Client: What is the target?

Consultant: A transcriptional regulator from Planctomycetota with an XRE-family helix-turn-helix domain. The site combines helical surface with two short stretches of loop.

Client: The target sequence, possibly just one domain, is: MKQVDVKAKFGQRLRDIRNQMGWSQEHLAAVVGLDRSYVGGVERGERNISIENICKLAEALEINPAVLFEQWGT

The starting nanobody is: QVQLQESGGGLVQPGGSLRLSCAASGSITSDNSMGWYRQVPGKERELVATITALGRLYFADSARGRFTISRGNAKNTVYLQMNNLKPEDTAVYYCWSWNRITLEPATWGQGTQVTVSS

The two are predicted to dock like this:
């Protein structure tokens, strides 16, 4: 059996937070300085995001990076 | 619980200006981002401008250079100054707010109509 897909869990958490604040993927990408396709791939669990990019996302959302690792149970 | 009330919409000629205001009541703090979205019937809401909790400004390409956003000293009011308005700016404009600490879903106002008649 495969272990929990951490890329998918992270991606869903990022999408949830982005949706809660009402931002599009395009807007989040622009704020972070990343490509729109990269942000989309992260949210779909298709990319193994680096710790540096995780911190850039958290900074753009003005949240603690730890928030992106919470509530992976849904 | 936050409630948002927009004002300042109306009918304006092309090239004209309008200033939208949004007053928040309830638990708005310095941890809230605020901003403006707009919606044309049949289309998705689109971002117009945001001022983040830490004071950073973001604008849609269609707004950049023509619109400015500012926030009142008490942080519970946001303004959108719209200059050189065009017919394609016609939409319902919604105030928006989101708290980066509570992470609850964003709060939206009821909307104010902006009509730019050709």
């Amino acid at each position: 059996m495969k272990q929990v897909d951490v890329k998918a869990k992270f991606g869903q958490r990022l999408r949830d937070i982005r949706n809660q604040m009402g931002w599009s993927q395009e807007h989040l990408a622009a704020v972070v300085g990343l490509d729109r396709s990269y942000v989309g791939g992260v949210e779909r669990g298709e990319r193994n995001i680096s710790i540096e990019n995780i911190c850039k996302l958290a900074e753009a959302l003005e949240i603690n990076p730890a928030v992106l690792f919470e509530q992976w149970g849904t | 619980q936050v409630q948002l009330q927009e004002s300042g919409g109306g009918l304006v000629q092309p090239g004209g200006s309008l200033r939208l205001s949004c007053a928040a009541s309830g638990s708005i703090t310095s941890d809230n981002s605020m901003g403006w979205y707009r919606q044309v019937p049949g289309k998705e809401r689109e971002l117009v401008a945001t001022i983040t909790a830490l004071g950073r400004l973001y604008f849609a390409d269609s707004a950049r250079g023509r619109f400015t956003i500012s926030r009142g000293n008490a942080k519970n009011t946001v303004y959108l100054q719209m200059n050189n308005l065009k017919p394609e700016d016609t939409a319902v404009y919604y105030c928006w707010s989101w708290n980066r600490i509570t992470l609850e879903p964003a709060t939206w106002g009821q909307g104010t109509q902006v009509t730019v008649s050709s």

Consultant: Numbering runs sequentially along each chain, with no antibody scheme. The site includes target Ile17, Gln20 through Trp23, His27, Val31, Glu59 through Ile63, and Val67. Every structure and binding outcome here is computed, not measured.

Client: With tyrosine in place of Thr52 in the binder's CDR2, is binding stronger or weaker?

Consultant: Weaker, by prediction. Threonine hydrogen-bonds to target Glu62. Tyrosine rests against Glu62 and Trp23 but loses that bond, while binder Arg56 loses its Glu62 salt bridge and Trp98 its contact with target Gln20. The ring may crowd this polar cluster.

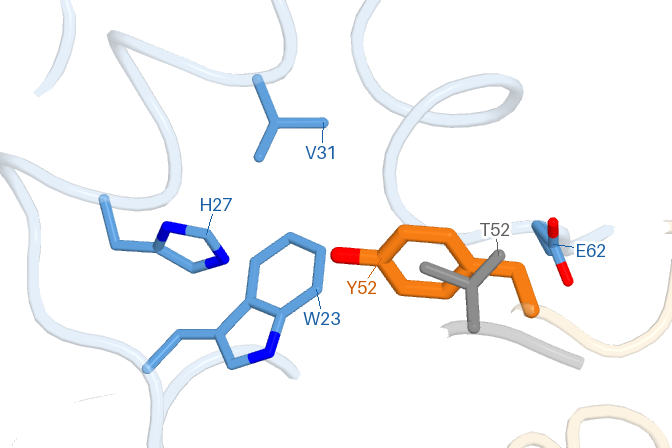
Tyrosine in place of Thr52 near target Trp23 and Glu62, with the old side chain gray, the new one orange and target residues blue. The close-ups each come from a single predicted structure, whose polar contacts are dashed; the description keeps to bonds found in a majority of the models.

Client: Glycine in place of Pro105, in CDR3: does binding go up, down or stay flat?

Consultant: Down, in the model. Both residues only graze target Gln20, so contacts don't explain it. Glycine might leave the loop too flexible.

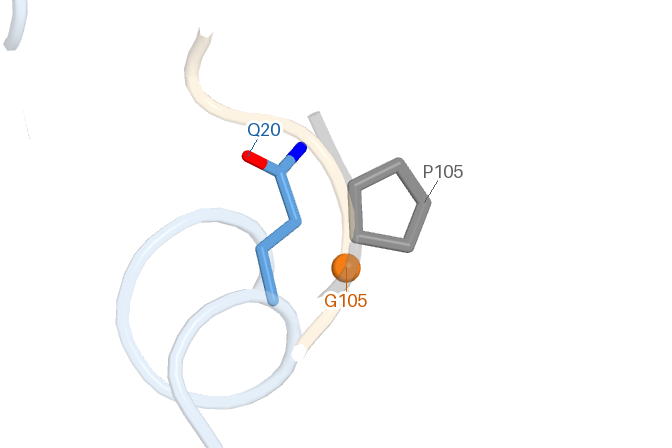
Glycine in place of Pro105, with target Gln20.

Client: Is leucine in place of Ala53, in CDR2, expected to enhance or reduce affinity?

Consultant: It is expected to reduce it. Alanine's backbone hydrogen-bonds to target Glu62, whereas leucine hardly reaches that residue, and binder Arg56 loses its salt bridge there. The extra bulk probably displaces the loop.

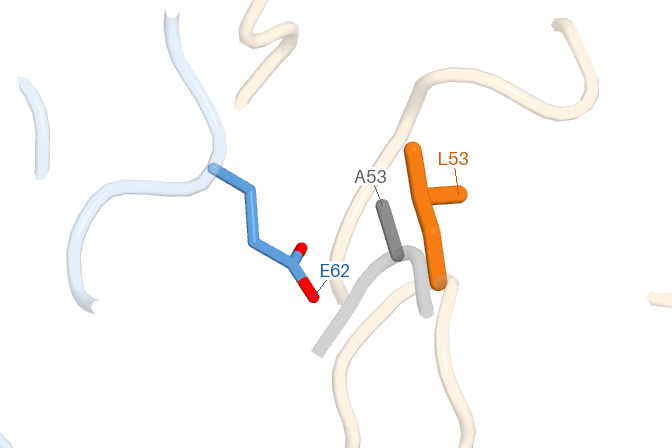
Leucine in place of Ala53, with target Glu62.

Client: Does leucine in place of Trp98, in CDR3, cost us any binding?

Consultant: Yes, the predicted loss is large. Tryptophan lies across target Ile17, Gln20 and Met21; with leucine, no reliable bound arrangement emerges. This largely nonpolar patch seems to need a broad ring.

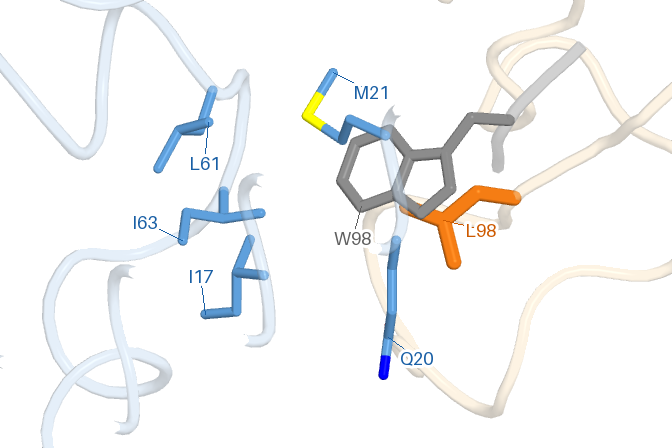
Leucine in place of Trp98, with target Ile17, Gln20 and Met21.

Client: Take leucine in place of Arg100 and phenylalanine in place of Leu103, both in CDR3. Stronger or weaker?

Consultant: Predicted to be much weaker. Arg100 lies against target Glu62 and hydrogen-bonds to its backbone, which leucine's side chain cannot do, while Leu103 touches target Val67. This candidate cannot be placed confidently on the target, and alone it doesn't separate the two effects.

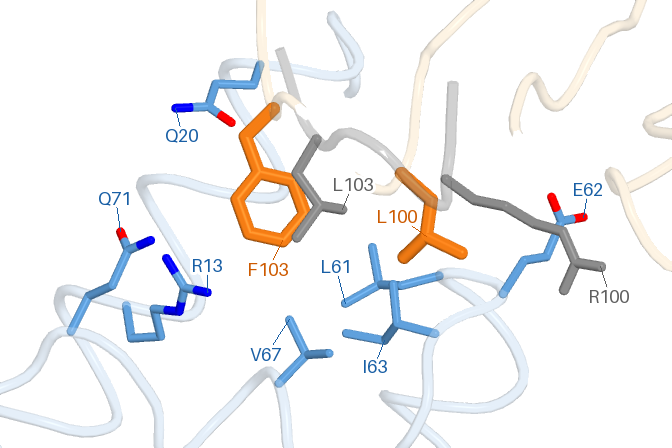
Leucine in place of Arg100 and phenylalanine in place of Leu103, with target Glu62 and Val67.

Client: Valine in place of Tyr58, in CDR2: up, down or flat?

Consultant: Flat, as modelled. Tyrosine covers target His27 and Val31; valine keeps only His27, and binder Arg56 drops its hydrogen bond to the target's Glu59 backbone. The ring seems dispensable here, but the starting nanobody remains the best design so far.

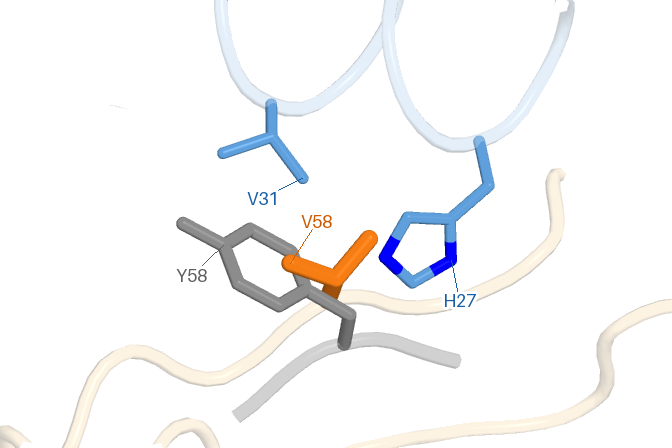
Valine in place of Tyr58, with target His27 and Val31.

Client: Should phenylalanine in place of Leu103, on its own, enhance or reduce affinity?

Consultant: The expectation is reduced affinity. Both side chains touch target Val67, so the contacts offer no clear reason. The earlier pair fares worse still, suggesting that removing binder Arg100 adds harm.

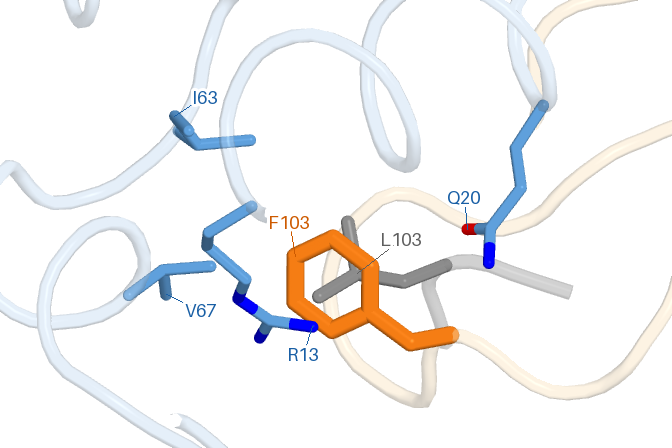
Phenylalanine in place of Leu103, with target Ile63 and Val67.

Client: Is there a cost to serine in place of Thr52 together with alanine in place of Pro105?

Consultant: No, predicted binding improves, making this the best design so far. Serine keeps the hydrogen bond to target Glu62 with less bulk. Alanine, which has the backbone NH that proline lacks, forms a backbone hydrogen bond to target Gln20. Binder Trp96 and Trp98 lose packing against target Met21 and Gln20, respectively. Neither replacement can take sole credit, and both carry forward.

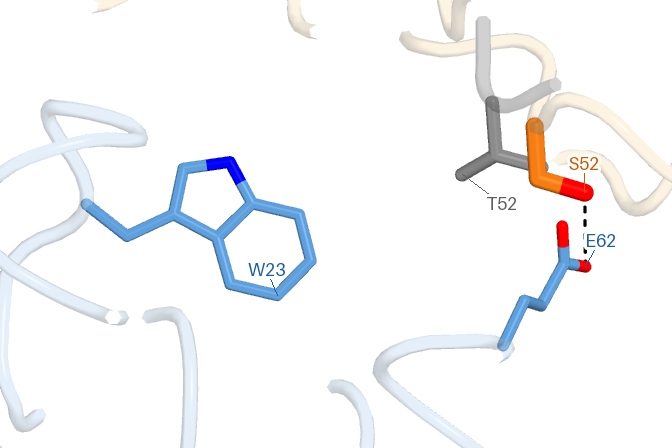
Serine in place of Thr52, with target Trp23 and Glu62.

Client: On that design, is tyrosine in place of Thr50, in CDR2, stronger or weaker?

Consultant: Neither; the predictions are about equal. Threonine has no lasting target contact, and tyrosine reaches target Trp23. That contact alone apparently adds little, so threonine stays.

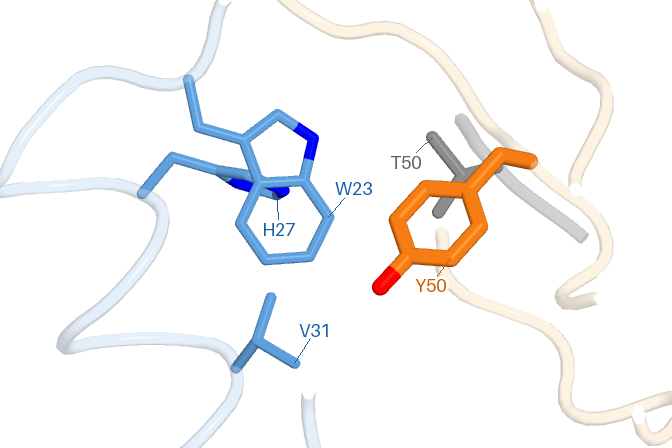
Tyrosine in place of Thr50, with target Trp23, His27 and Val31.

Client: Phenylalanine in place of Ser33, in CDR1: up, down or flat?

Consultant: Up, by prediction. Serine makes no consistent contact, while phenylalanine nestles against target Trp23, Leu61 and Glu62, plausibly burying nonpolar surface that serine cannot reach. This becomes the best design so far.

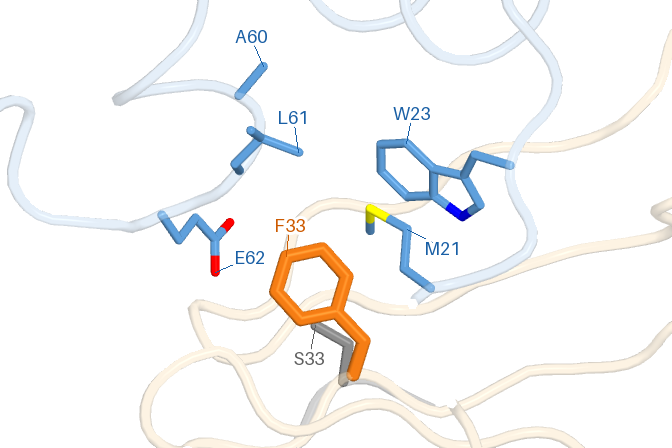
Phenylalanine in place of Ser33, with target Trp23, Leu61 and Glu62.

Client: What about glutamate in place of Leu54, in CDR2, with phenylalanine in place of Tyr58: enhancing or reducing?

Consultant: Expected to be neither. Glutamate keeps leucine's packing and backbone hydrogen bond with target Glu62, despite bringing like charges together. Phenylalanine covers target His27, Ala30 and Val31, just as tyrosine does in this design. Neither replacement is kept.

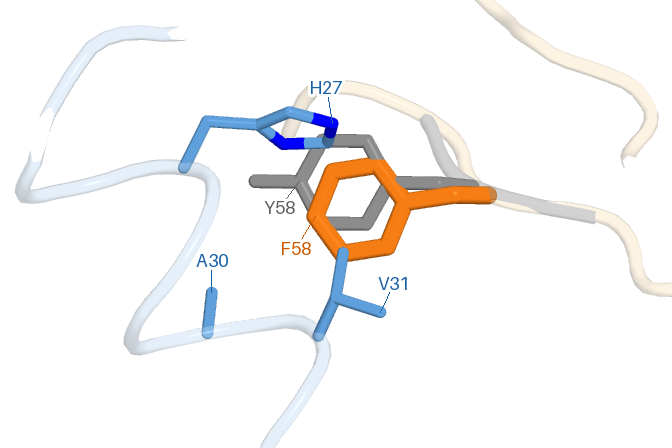
Phenylalanine in place of Tyr58, with target His27, Ala30 and Val31.

Client: With Phe33 present, does tyrosine in place of Thr50 cost anything?

Consultant: No, it gains binding in the model and becomes the best design so far. Where threonine has no stable contact, tyrosine now lies against target Trp23 and His27 and hydrogen-bonds to His27. Binder Arg56 gains a salt bridge to target Glu59, although Phe33 leaves target Leu61 and Trp96 leaves target Trp23. Since the same replacement is neutral with Ser33, Phe33 may help position the tyrosine.

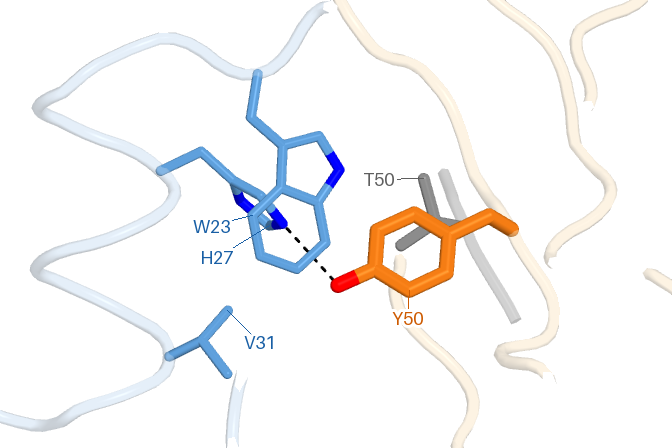
Tyrosine in place of Thr50, with target Trp23 and His27.

Client: Arginine in place of Leu54: stronger or weaker?

Consultant: About equal, as computed, so leucine stays. Arginine keeps the same packing and backbone bond with target Glu62 but forms no salt bridge. Binder Arg56 trades its bridge with target Glu59 for a hydrogen bond to the Ala60 backbone.

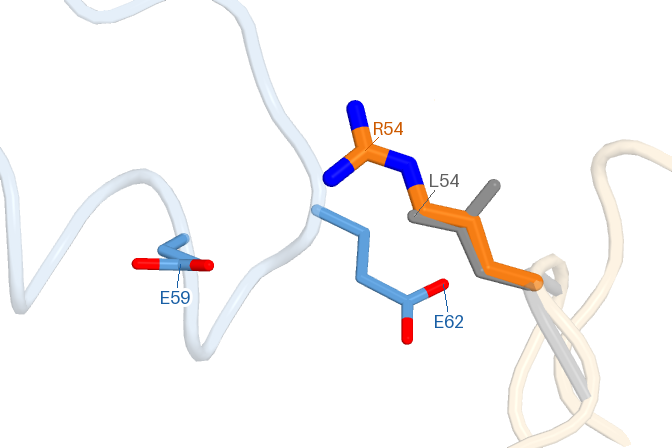
Arginine in place of Leu54, with target Glu59 and Glu62.

Client: Phenylalanine in place of Tyr50, plus lysine in place of Arg56, in CDR2: up, down or flat?

Consultant: Predicted binding goes down. Lacking the hydroxyl, phenylalanine keeps target Trp23 but exchanges His27 for Val31. Lysine keeps the salt bridge to target Glu59 but loses both the backbone bond there and the Glu62 bridge. New contacts from binder Phe33, Tyr37 and Tyr58 apparently don't compensate. Either replacement could be responsible.

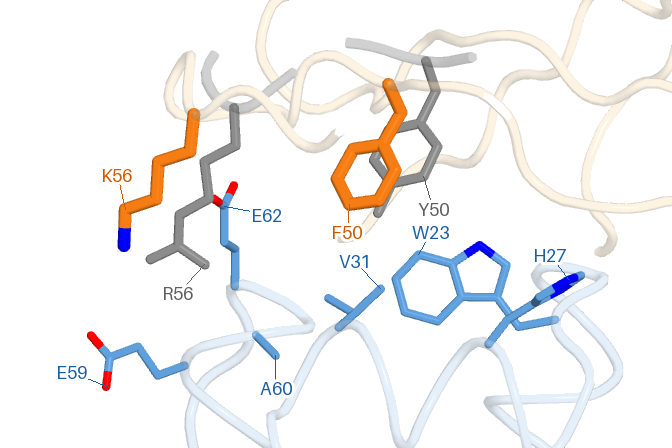
Phenylalanine in place of Tyr50 and lysine in place of Arg56, with target His27, Glu59 and Glu62.

Client: Would glycine in place of Leu54 enhance or reduce affinity?

Consultant: Neither is expected, and leucine stays. Glycine gives up packing against target Glu62 but retains the backbone hydrogen bond, while binder Arg56 again swaps target Glu59's charge for Ala60's backbone. With glutamate and arginine also tolerated, position 54 seems to work through its backbone.

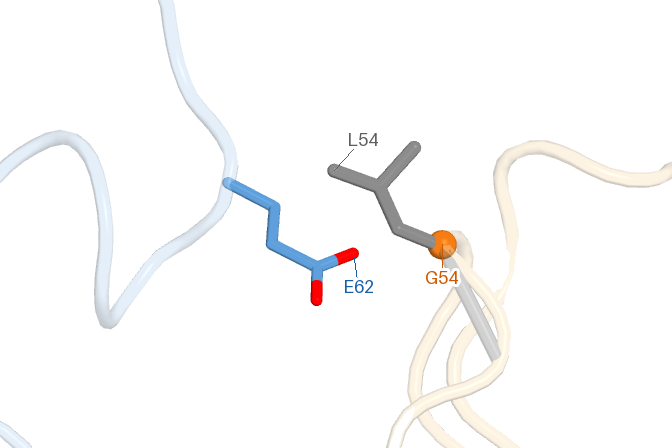
Glycine in place of Leu54, with target Glu62.

Client: Do we lose binding with arginine in place of Phe33 and tyrosine in place of Arg56?

Consultant: Yes, a great deal, by prediction. Arg33 keeps phenylalanine's contacts with target Trp23 and Glu62, adding Met21, Leu61, an Ala60 backbone bond and a Glu62 salt bridge. But uncharged Tyr56 merely brushes Glu62, forfeiting arginine's bonds to it and Glu59, and binder Tyr50 loses target His27. Those losses may outweigh the gains, though the replacements aren't tested separately.

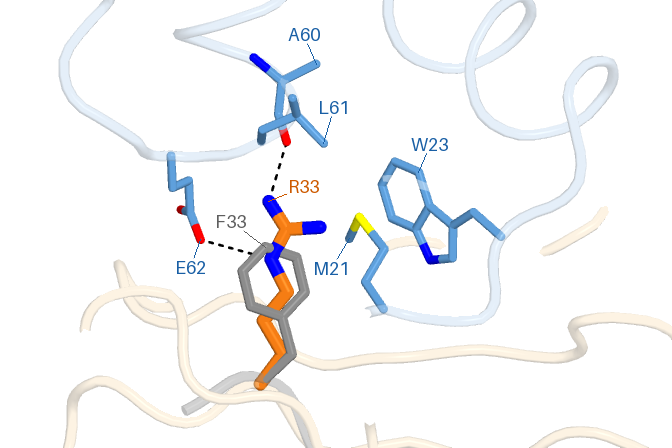
Arginine in place of Phe33, with target Met21, Trp23, Ala60, Leu61 and Glu62.

Client: Leucine in place of Tyr58: stronger or weaker?

Consultant: Modelled as weaker. Tyrosine touches target His27, while leucine shifts to Val31. Binder Tyr50 also loses His27, and Tyr37 switches its hydrogen bond from target Gly22 to Trp23. The tolerated valine and phenylalanine candidates both keep His27, so losing it may be the problem, though those lack Tyr50.

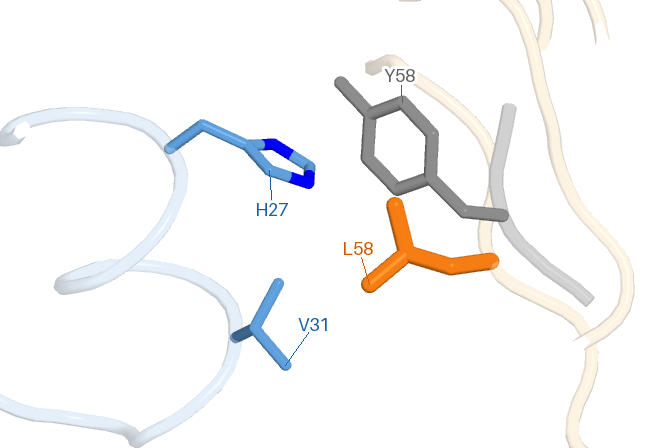
Leucine in place of Tyr58, with target His27 and Val31.

Client: Which design is best overall?

Consultant: The one carrying Phe33, Tyr50, Ser52 and Ala105. It is predicted to bind far better than the start, with a confidently modelled interface.

Its sequence is: QVQLQESGGGLVQPGGSLRLSCAASGSITSDNFMGWYRQVPGKERELVAYISALGRLYFADSARGRFTISRGNAKNTVYLQMNNLKPEDTAVYYCWSWNRITLEAATWGQGTQVTVSS

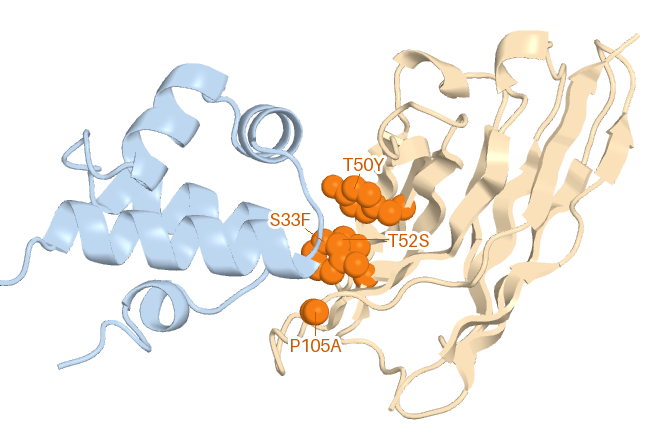
The final complex, with the target pale blue, the binder pale orange and side chains that differ from the start as orange spheres.

Client: So what does this target want from a binder?

Consultant: The predictions favor surrounding target Glu62 with polar partners: a small hydroxyl at binder position 52, the backbones of 53 and 54, and arginines at 56 and 100. Arg56 also pairs with target Glu59.

They favor aromatic rings on the neighboring surface: binder Trp98 over target Ile17 and Met21, Phe33 against Trp23, and, alongside Phe33, Tyr50 spanning Trp23 and His27. Binder Leu47 and Tyr58 also cover His27, while Tyr37, Trp96 and Ala106 hydrogen-bond to the target backbone from Gln20 to Gly22. Alanine at 105 is favored in combination with Ser52, and the side chain at 54 can vary widely.

They disfavor bulk at 52 or 53, leucine at 98, phenylalanine at 103, glycine at 105, and combinations that remove Arg56 or Arg100 or pull the binder away from target His27.